Mutating a minibinder against an Ideonella N-acetyltransferase

The target is an N-acetyltransferase from Ideonella: MGVPRFLTSAERPADIADAIDGGLHAHNLSHAPLEQVQALVCAALDDEHRTLGGVVGRTWGECAEVEQVWVQVAHRRSGLGRTLMQHFEQEALGRGVRRIYLSTFSFQARGFYEKLGYEVVWEVRGFTPEISKFMMQRELPAST

The starting design was a 76-residue minibinder: MELLKEVETEKAIAKVYKDDGYLIGSVYNKEEGITVSVISKFKSEEDALRVAAKNAAPSDKAEELVEEIIKKLKEQ

Structure prediction before any mutation:
């Protein structure tokens, strides 16, 4: 399973939120082979094993989702983010993935993903006049 | 990226790759359904797998997984 995203606009008692999550999870398990979803984490560490950056995601069939990407500020522009994404993509490709997708806000890293070959496929506007959310994806070469 | 080692144990598939002066330890934990790959200037294949395995298991099972993988690695 991926990292949860909070989609509510207001606080509610945790019991209600838990019941909704549990109901959806039970439905999904009864309708999809979720055991086939595999987590995939790629991280770069320094000599003291501190995290310099990483990519968290998951694969399912021919698809992979990148859920989180982060690189320490001191290591941005050093190519570390590209290296981490390339290793994530290579592992996903080895699992048979042909398509990688993610979402990102306009204030995050759209340009970084575009340089890696990802394209915007959907845009949501209306958060503020200046903020959008993009769904992006990259098609990987298929072996035919 | 060049595959240097691959071992399979009861609970894991562990691989070490070399890429442009770095080692990558990659551990698939069969019980948890996760692969963790760690990229660093590891001094050895064993070190790469120790770090990857530690991060691929819950804290109370991490040492057992590490020992299982390292034992298999040393048998090669």
């Amino acid at each position: 399973m991926g990292v949860p995203r909070f989609l509510t606009s207001a606080e509610r008692p945790a019991d209600i939120a838990d019941a909704i999550d549990g109901g959806l999870h039970a439905h999904n398990l009864s309708h999809a082979p979720l055991e086939q979803v595999q987590a995939l984490v790629c991280a770069a560490l320094d000599d003291e094993h501190r995290t310099l950056g990483g990519v968290v995601g998951r694969t399912w069939g021919e698809c992979a989702e990148v859920e989180q990407v982060w690189v320490q500020v001191a290591h941005r522009r050093s190519g570390l983010g590209r290296t981490l994404m390339q290793h994530f993509e290579q592992e996903a490709l080895g699992r048979g993935v042909r398509r990688i997708y993610l979402s990102t806000f306009s204030f995050q890293a759209r340009g970084f993903y575009e340089k890696l070959g990802y394209e915007v496929v959907w845009e949501v506007r209306g958060f503020t006049p200046e903020i959008s959310k993009f769904m992006m994806q990259r098609e990987l070469p298929a072996s035919t | 990226m060049e595959l240097l080692k691959e071992v399979e144990t009861e609970k894991a598939i562990a691989k070490v790759y070399k890429d442009d002066g770095y080692l990558i330890g990659s551990v698939y934990n069969k019980e948890e359904g996760i692969t963790v790959s760690v990229i660093s200037k590891f001094k050895s294949e064993e070190d790469a797998l120790r770090v990857a395995a530690k991060n691929a298991a819950p804290s109370d099972k991490a040492e057992e997984l590490v020992e299982e993988i390292i034992k298999k690695l040393k048998e090669q």

All structures and outcomes here are computed predictions, with no experiments behind them.

The first mutant was Ile24→Val + Ile34→Phe. In the starting binder, Ile24 rested against the target's His87 and Ile34 against its Ala39. The pair sharply decreased predicted affinity, and no reliable binding pose emerged. A shorter valine may have lost reach, or the bulky phenylalanine may not have fitted.

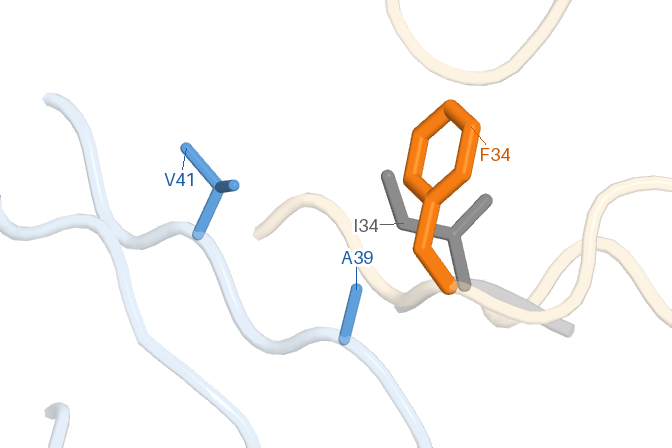
Ile34→Phe near the target's Ala39 and Val41, with the old side chain gray, the new one orange and target residues blue. The close-ups each come from a single predicted structure, whose polar contacts are dashed; a bond that most other predictions lack is treated as absent in the text.

Next came Ser40→Asn, at a binder serine that lay against the target's Leu45 and hydrogen-bonded to its backbone. Binding dropped steeply, per the model, which could not place the binder with confidence. Asparagine's longer amide may not fit where the small hydroxyl did.

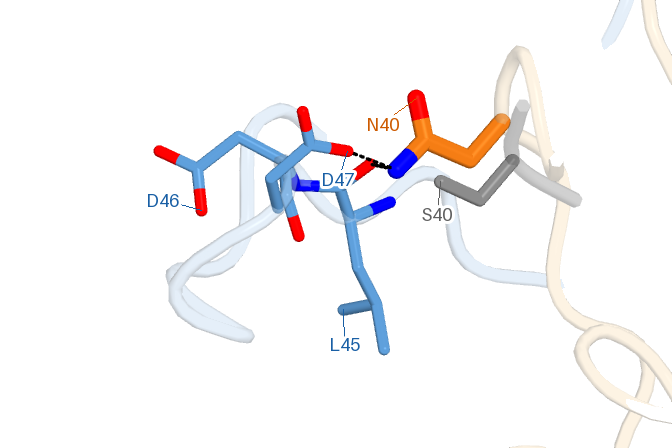
Ser40→Asn beside the target's Leu45, Asp46 and Asp47.

Ile24→Met revisited the binder's contact with the target's His87. Binding was expected to decrease relative to the starting design. The pose was again uncertain, leaving no contacts to explain the loss.

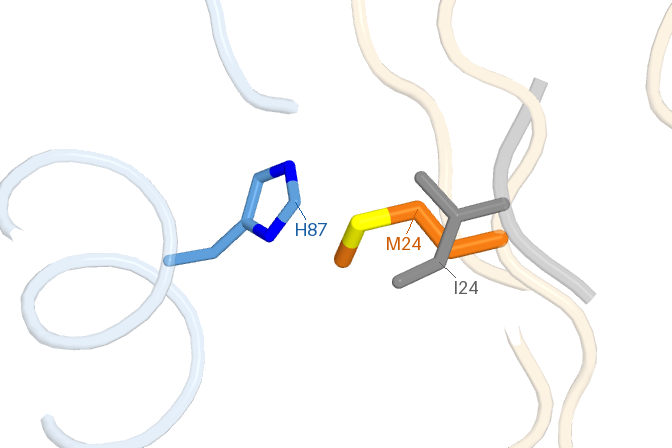
Ile24→Met and the target's His87.

Lys41→Arg + Val51→Ala changed peripheral binder residues: a loop lysine that grazed the target's Asp47, and a helix valine that brushed its Leu45 and His49. The complex was predicted to form about as readily as before. Arg41 found no lasting partner and Ala51 kept the faint contacts, suggesting that neither position bore much load.

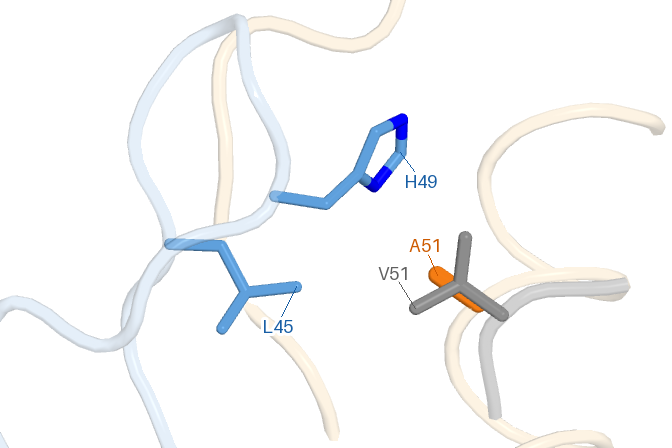
Val51→Ala near the target's Leu45 and His49.

Another mutant combined Tyr28→Phe + Thr35→Asp + Val51→Ile. Tyr28 leaned on the target's Gln38, and Val51 was at the fringe. Thr35, on the binder's fourth strand, made backbone hydrogen bonds with the target's Ala39 and Val41, touched Leu40 and hydrogen-bonded to Arg95. Together the mutations lowered predicted affinity. Phe28 kept its contact and Ile51 settled against the target's His49. Asp35 formed a salt bridge with Arg95 but also sat near the target's Glu91, so repulsion between like charges may have outweighed the gain.

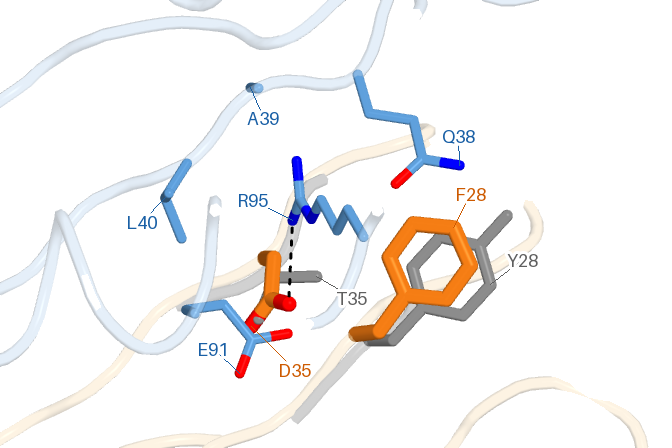
Thr35→Asp and Tyr28→Phe with the target's Gln38, Leu40, Glu91 and Arg95.

In Asp19→Glu + Val36→Ala, the original aspartate touched and hydrogen-bonded to the target's His87, while the valine only skimmed its Val41. Modelled binding held steady. Glu19 let go of His87, and Ala36 stayed marginal. Elsewhere, the binder's Tyr17 gained a hydrogen bond to the target's Glu91 and its Met1 lost contact with Gln90, so gains and losses may have cancelled.

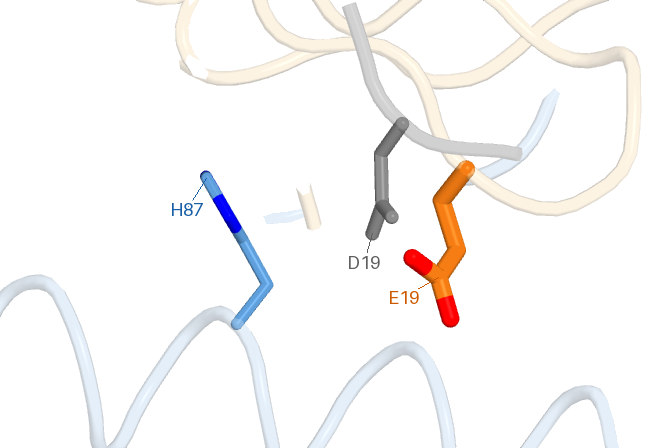
Asp19→Glu near the target's His87.

Asp19→Ser changed that same partner of the target's His87 on its own. Binding was expected to stay level with the starting design. Ser19 made no stable contact, implying that the aspartate's hydrogen bond was dispensable.

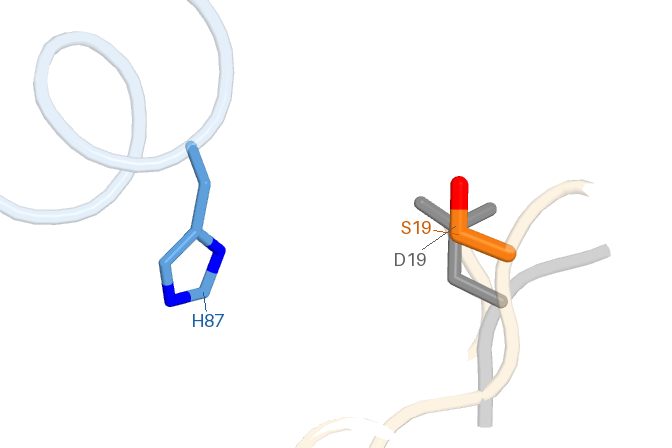
Asp19→Ser and the target's His87.

Ile39→Met altered a fourth-strand residue whose backbone paired with the target's Ala43 and Leu45, and whose side chain met His87. The complex was predicted to form more readily, making this the best design so far. Met39 kept the pairing but now nestled against the target's Ala44 and Thr83. Its flexible, unbranched side chain probably reached further into the space between the target's strand and helix.

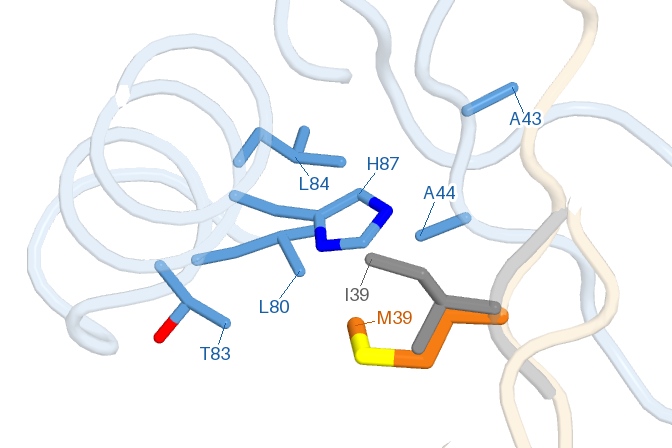
Ile39→Met among the target's Ala44, Leu80, Thr83, Leu84 and His87.

On that background came Ser37→Ile + Asp47→Glu. Ser37 paired through its backbone with the target's Val41 and Ala43, touched Cys42 and hydrogen-bonded to His87. The binder's Asp47, in its helix, had no regular partner. Predicted affinity increased, and both mutations were carried forward. Ile37 gave up the His87 bond and packed against Cys42 and Glu91, while Glu47 reached the target's His49 with a hydrogen bond. The binder's Ile24 slipped away from His87. Fuller packing by a strand-friendly isoleucine, glutamate's extra reach, or both could explain the gain.

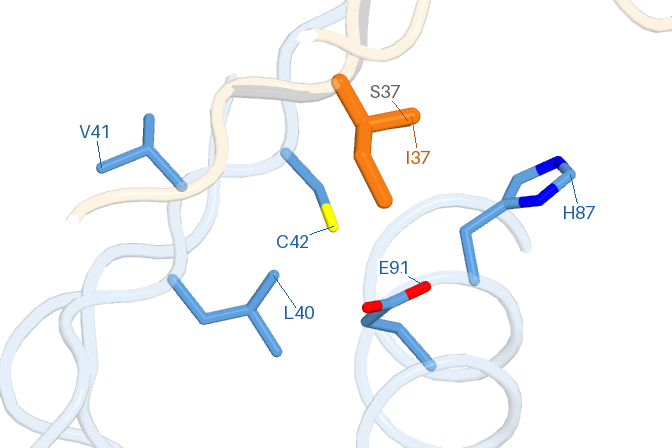
Ser37→Ile with the target's Leu40, Cys42, His87 and Glu91.

Ile37→Arg + Ser40→Gly replaced the isoleucine lying on the target's Cys42 and Glu91, and the serine now bonded to the backbone of its Leu45 and Asp46. Binding fell heavily, per the model. Arg37 made a salt bridge with Glu91 and a hydrogen bond with His87, but Gly40 retained only a faint touch on Leu45. Losing the serine's bonds is a plausible cause, consistent with the asparagine result, although crowding by arginine could also have contributed.

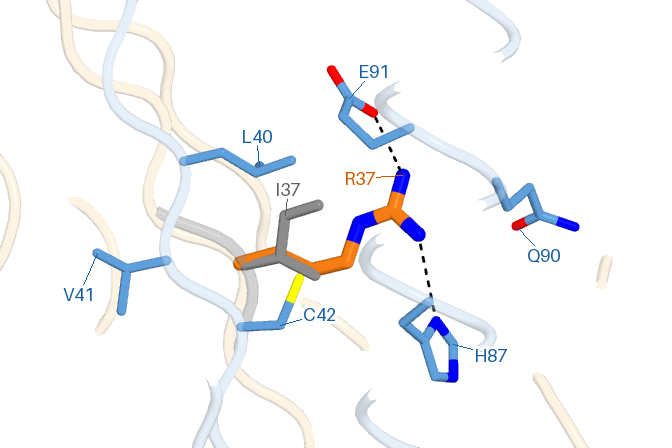
Ile37→Arg with the target's Cys42, His87 and Glu91.

The next mutant was Tyr28→Gly + Gly33→Arg + Ile34→Leu. Tyr28 touched and hydrogen-bonded to the target's Gln38, Gly33 made a backbone hydrogen bond with its Ala39, and Ile34 rested on that alanine. Binding was expected to increase, and this became the best design so far. Gly28 lost its contact, but Arg33 lay along the target's Gln38 and Glu35 and bonded to the Glu35 backbone. Leu34 stayed on Ala39, and the binder's Ile37 picked up the target's Leu40. Removing the tyrosine may have made room for arginine to extend the interface, though the mutations were not tested separately.

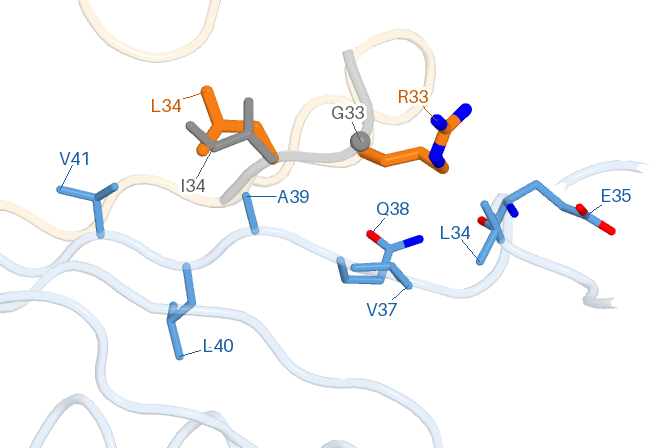
Gly33→Arg and Ile34→Leu along the target's Glu35, Val37, Gln38 and Ala39.

Val38→Ala + Lys41→Glu changed a binder valine that pressed on the target's Leu45, and the lysine that grazed its Asp47. The complex was predicted to form less readily. Ala38 only brushed the target's Ala43 and Leu45, and Glu41 had no steady contact, while the binder's Met39 gained one with His87. Reduced hydrophobic cover over Leu45 seemed the likelier cause.

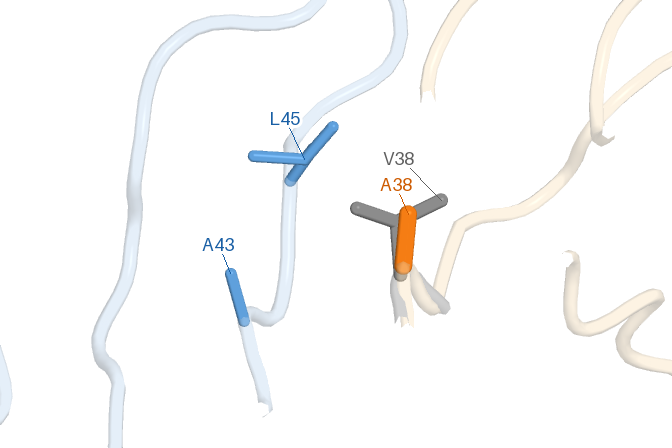
Val38→Ala beside the target's Ala43 and Leu45.

Thr35→Ile replaced the binder threonine that touched the target's Leu40 and hydrogen-bonded to its Arg95. The mutation greatly decreased predicted affinity. Ile35 preserved the backbone pairing and touched both residues, but could not make the side-chain hydrogen bond. Taken with the aspartate mutant, this suggested that the spot near the target's Glu91 and Arg95 suits a polar but uncharged group.

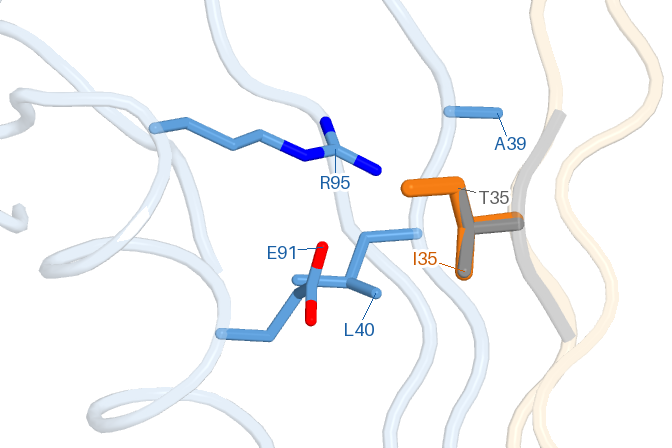
Thr35→Ile with the target's Leu40, Glu91 and Arg95.

Lys41→Glu was then tried alone, reversing the binder's charge at its glancing contact with the target's Asp47. Modelled binding was essentially unchanged, and Glu41 had no consistent partner. That pointed to Val38→Ala as the cause of the earlier loss when the two were combined.

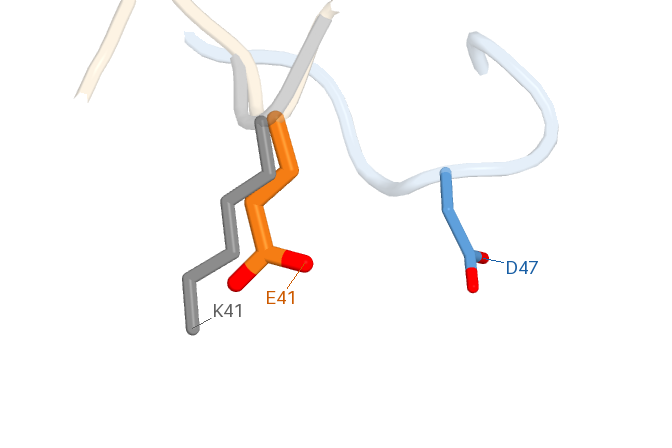
Lys41→Glu near the target's Asp47.

Asp19→Ala + Ile24→Leu changed binder residues that by now only skimmed the target's His87. Binding was expected to increase relative to the best design so far, and both mutations were kept. Ala19 made no lasting contact, but Leu24 packed against His87 and the binder's Tyr22 gained a hydrogen bond to it. Since methionine and the valine-containing mutant had fared worse, leucine's particular shape may suit this spot, though the smaller Ala19 could also have helped its neighbors settle.

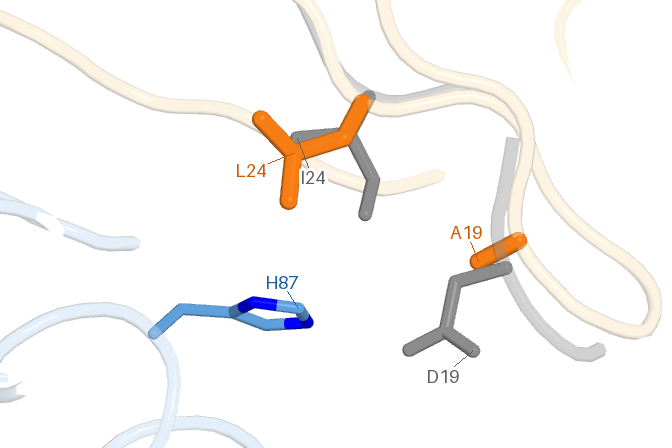
Ile24→Leu and Asp19→Ala around the target's His87.

In Ile37→Tyr + Phe42→Val + Val51→Gln, the original isoleucine sat against the target's Leu40, Cys42 and Glu91. The binder's Phe42 grazed Leu45 and His49, and its Val51 now rested on His49. The complex was predicted to form far less readily, with no trustworthy pose. Tyrosine may have been too bulky between the paired strands and the target's helix, or the other mutations may have disturbed the binder's own packing.

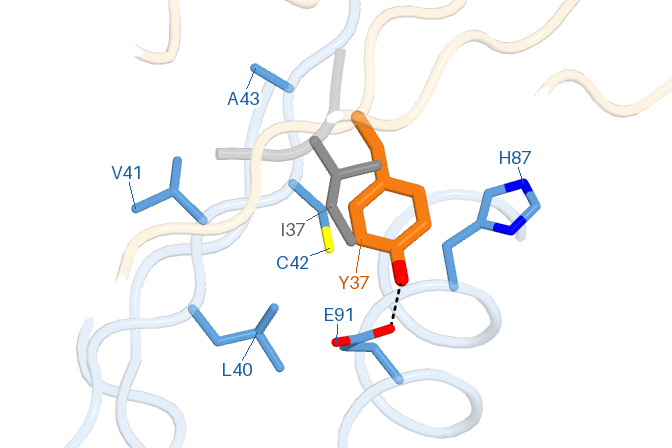
Ile37→Tyr among the target's Leu40, Cys42, His87 and Glu91.

The best design overall carried Asp19→Ala + Ile24→Leu + Tyr28→Gly + Gly33→Arg + Ile34→Leu + Ser37→Ile + Ile39→Met + Asp47→Glu. It had a confidently modelled interface and far better predicted binding than the start.

Its sequence was: MELLKEVETEKAIAKVYKADGYLLGSVGNKEERLTVIVMSKFKSEEEALRVAAKNAAPSDKAEELVEEIIKKLKEQ

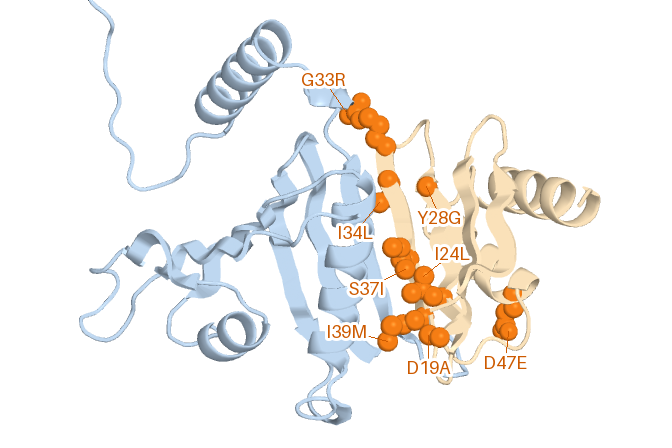
The final complex, with the target pale blue, the binder pale orange and the side chains that differ from the start as orange spheres.

For this target, the predictions favor a binder strand, here residues 33 to 40, that pairs backbone to backbone with the target's strand from Ala39 to Leu45. Along it they favor small, uncharged hydroxyl groups at binder positions 35 and 40: threonine for the target's Arg95, and serine for the backbone of Leu45 and Asp46. The positions between suit moderately sized hydrophobic side chains, with Ile37 over the target's Leu40 and Cys42, Val38 on Leu45, and Met39 against Ala44 and Thr83.

Around that core, the favored design has Arg33 along the target's Glu35 and Gln38, Leu34 on Ala39, Leu24 and Tyr22 at His87, and Glu47 at His49, although the mutations among these were only tested in combination. Binder positions 19 and 41 appear tolerant. The predictions argue against replacing either hydroxyl, shrinking Val38 or putting methionine at 24, and less directly against aromatic rings at 34 or 37. They also caution against chasing salt bridges, since the mutants that made them with the target's Arg95 or Glu91 both had weaker predicted binding.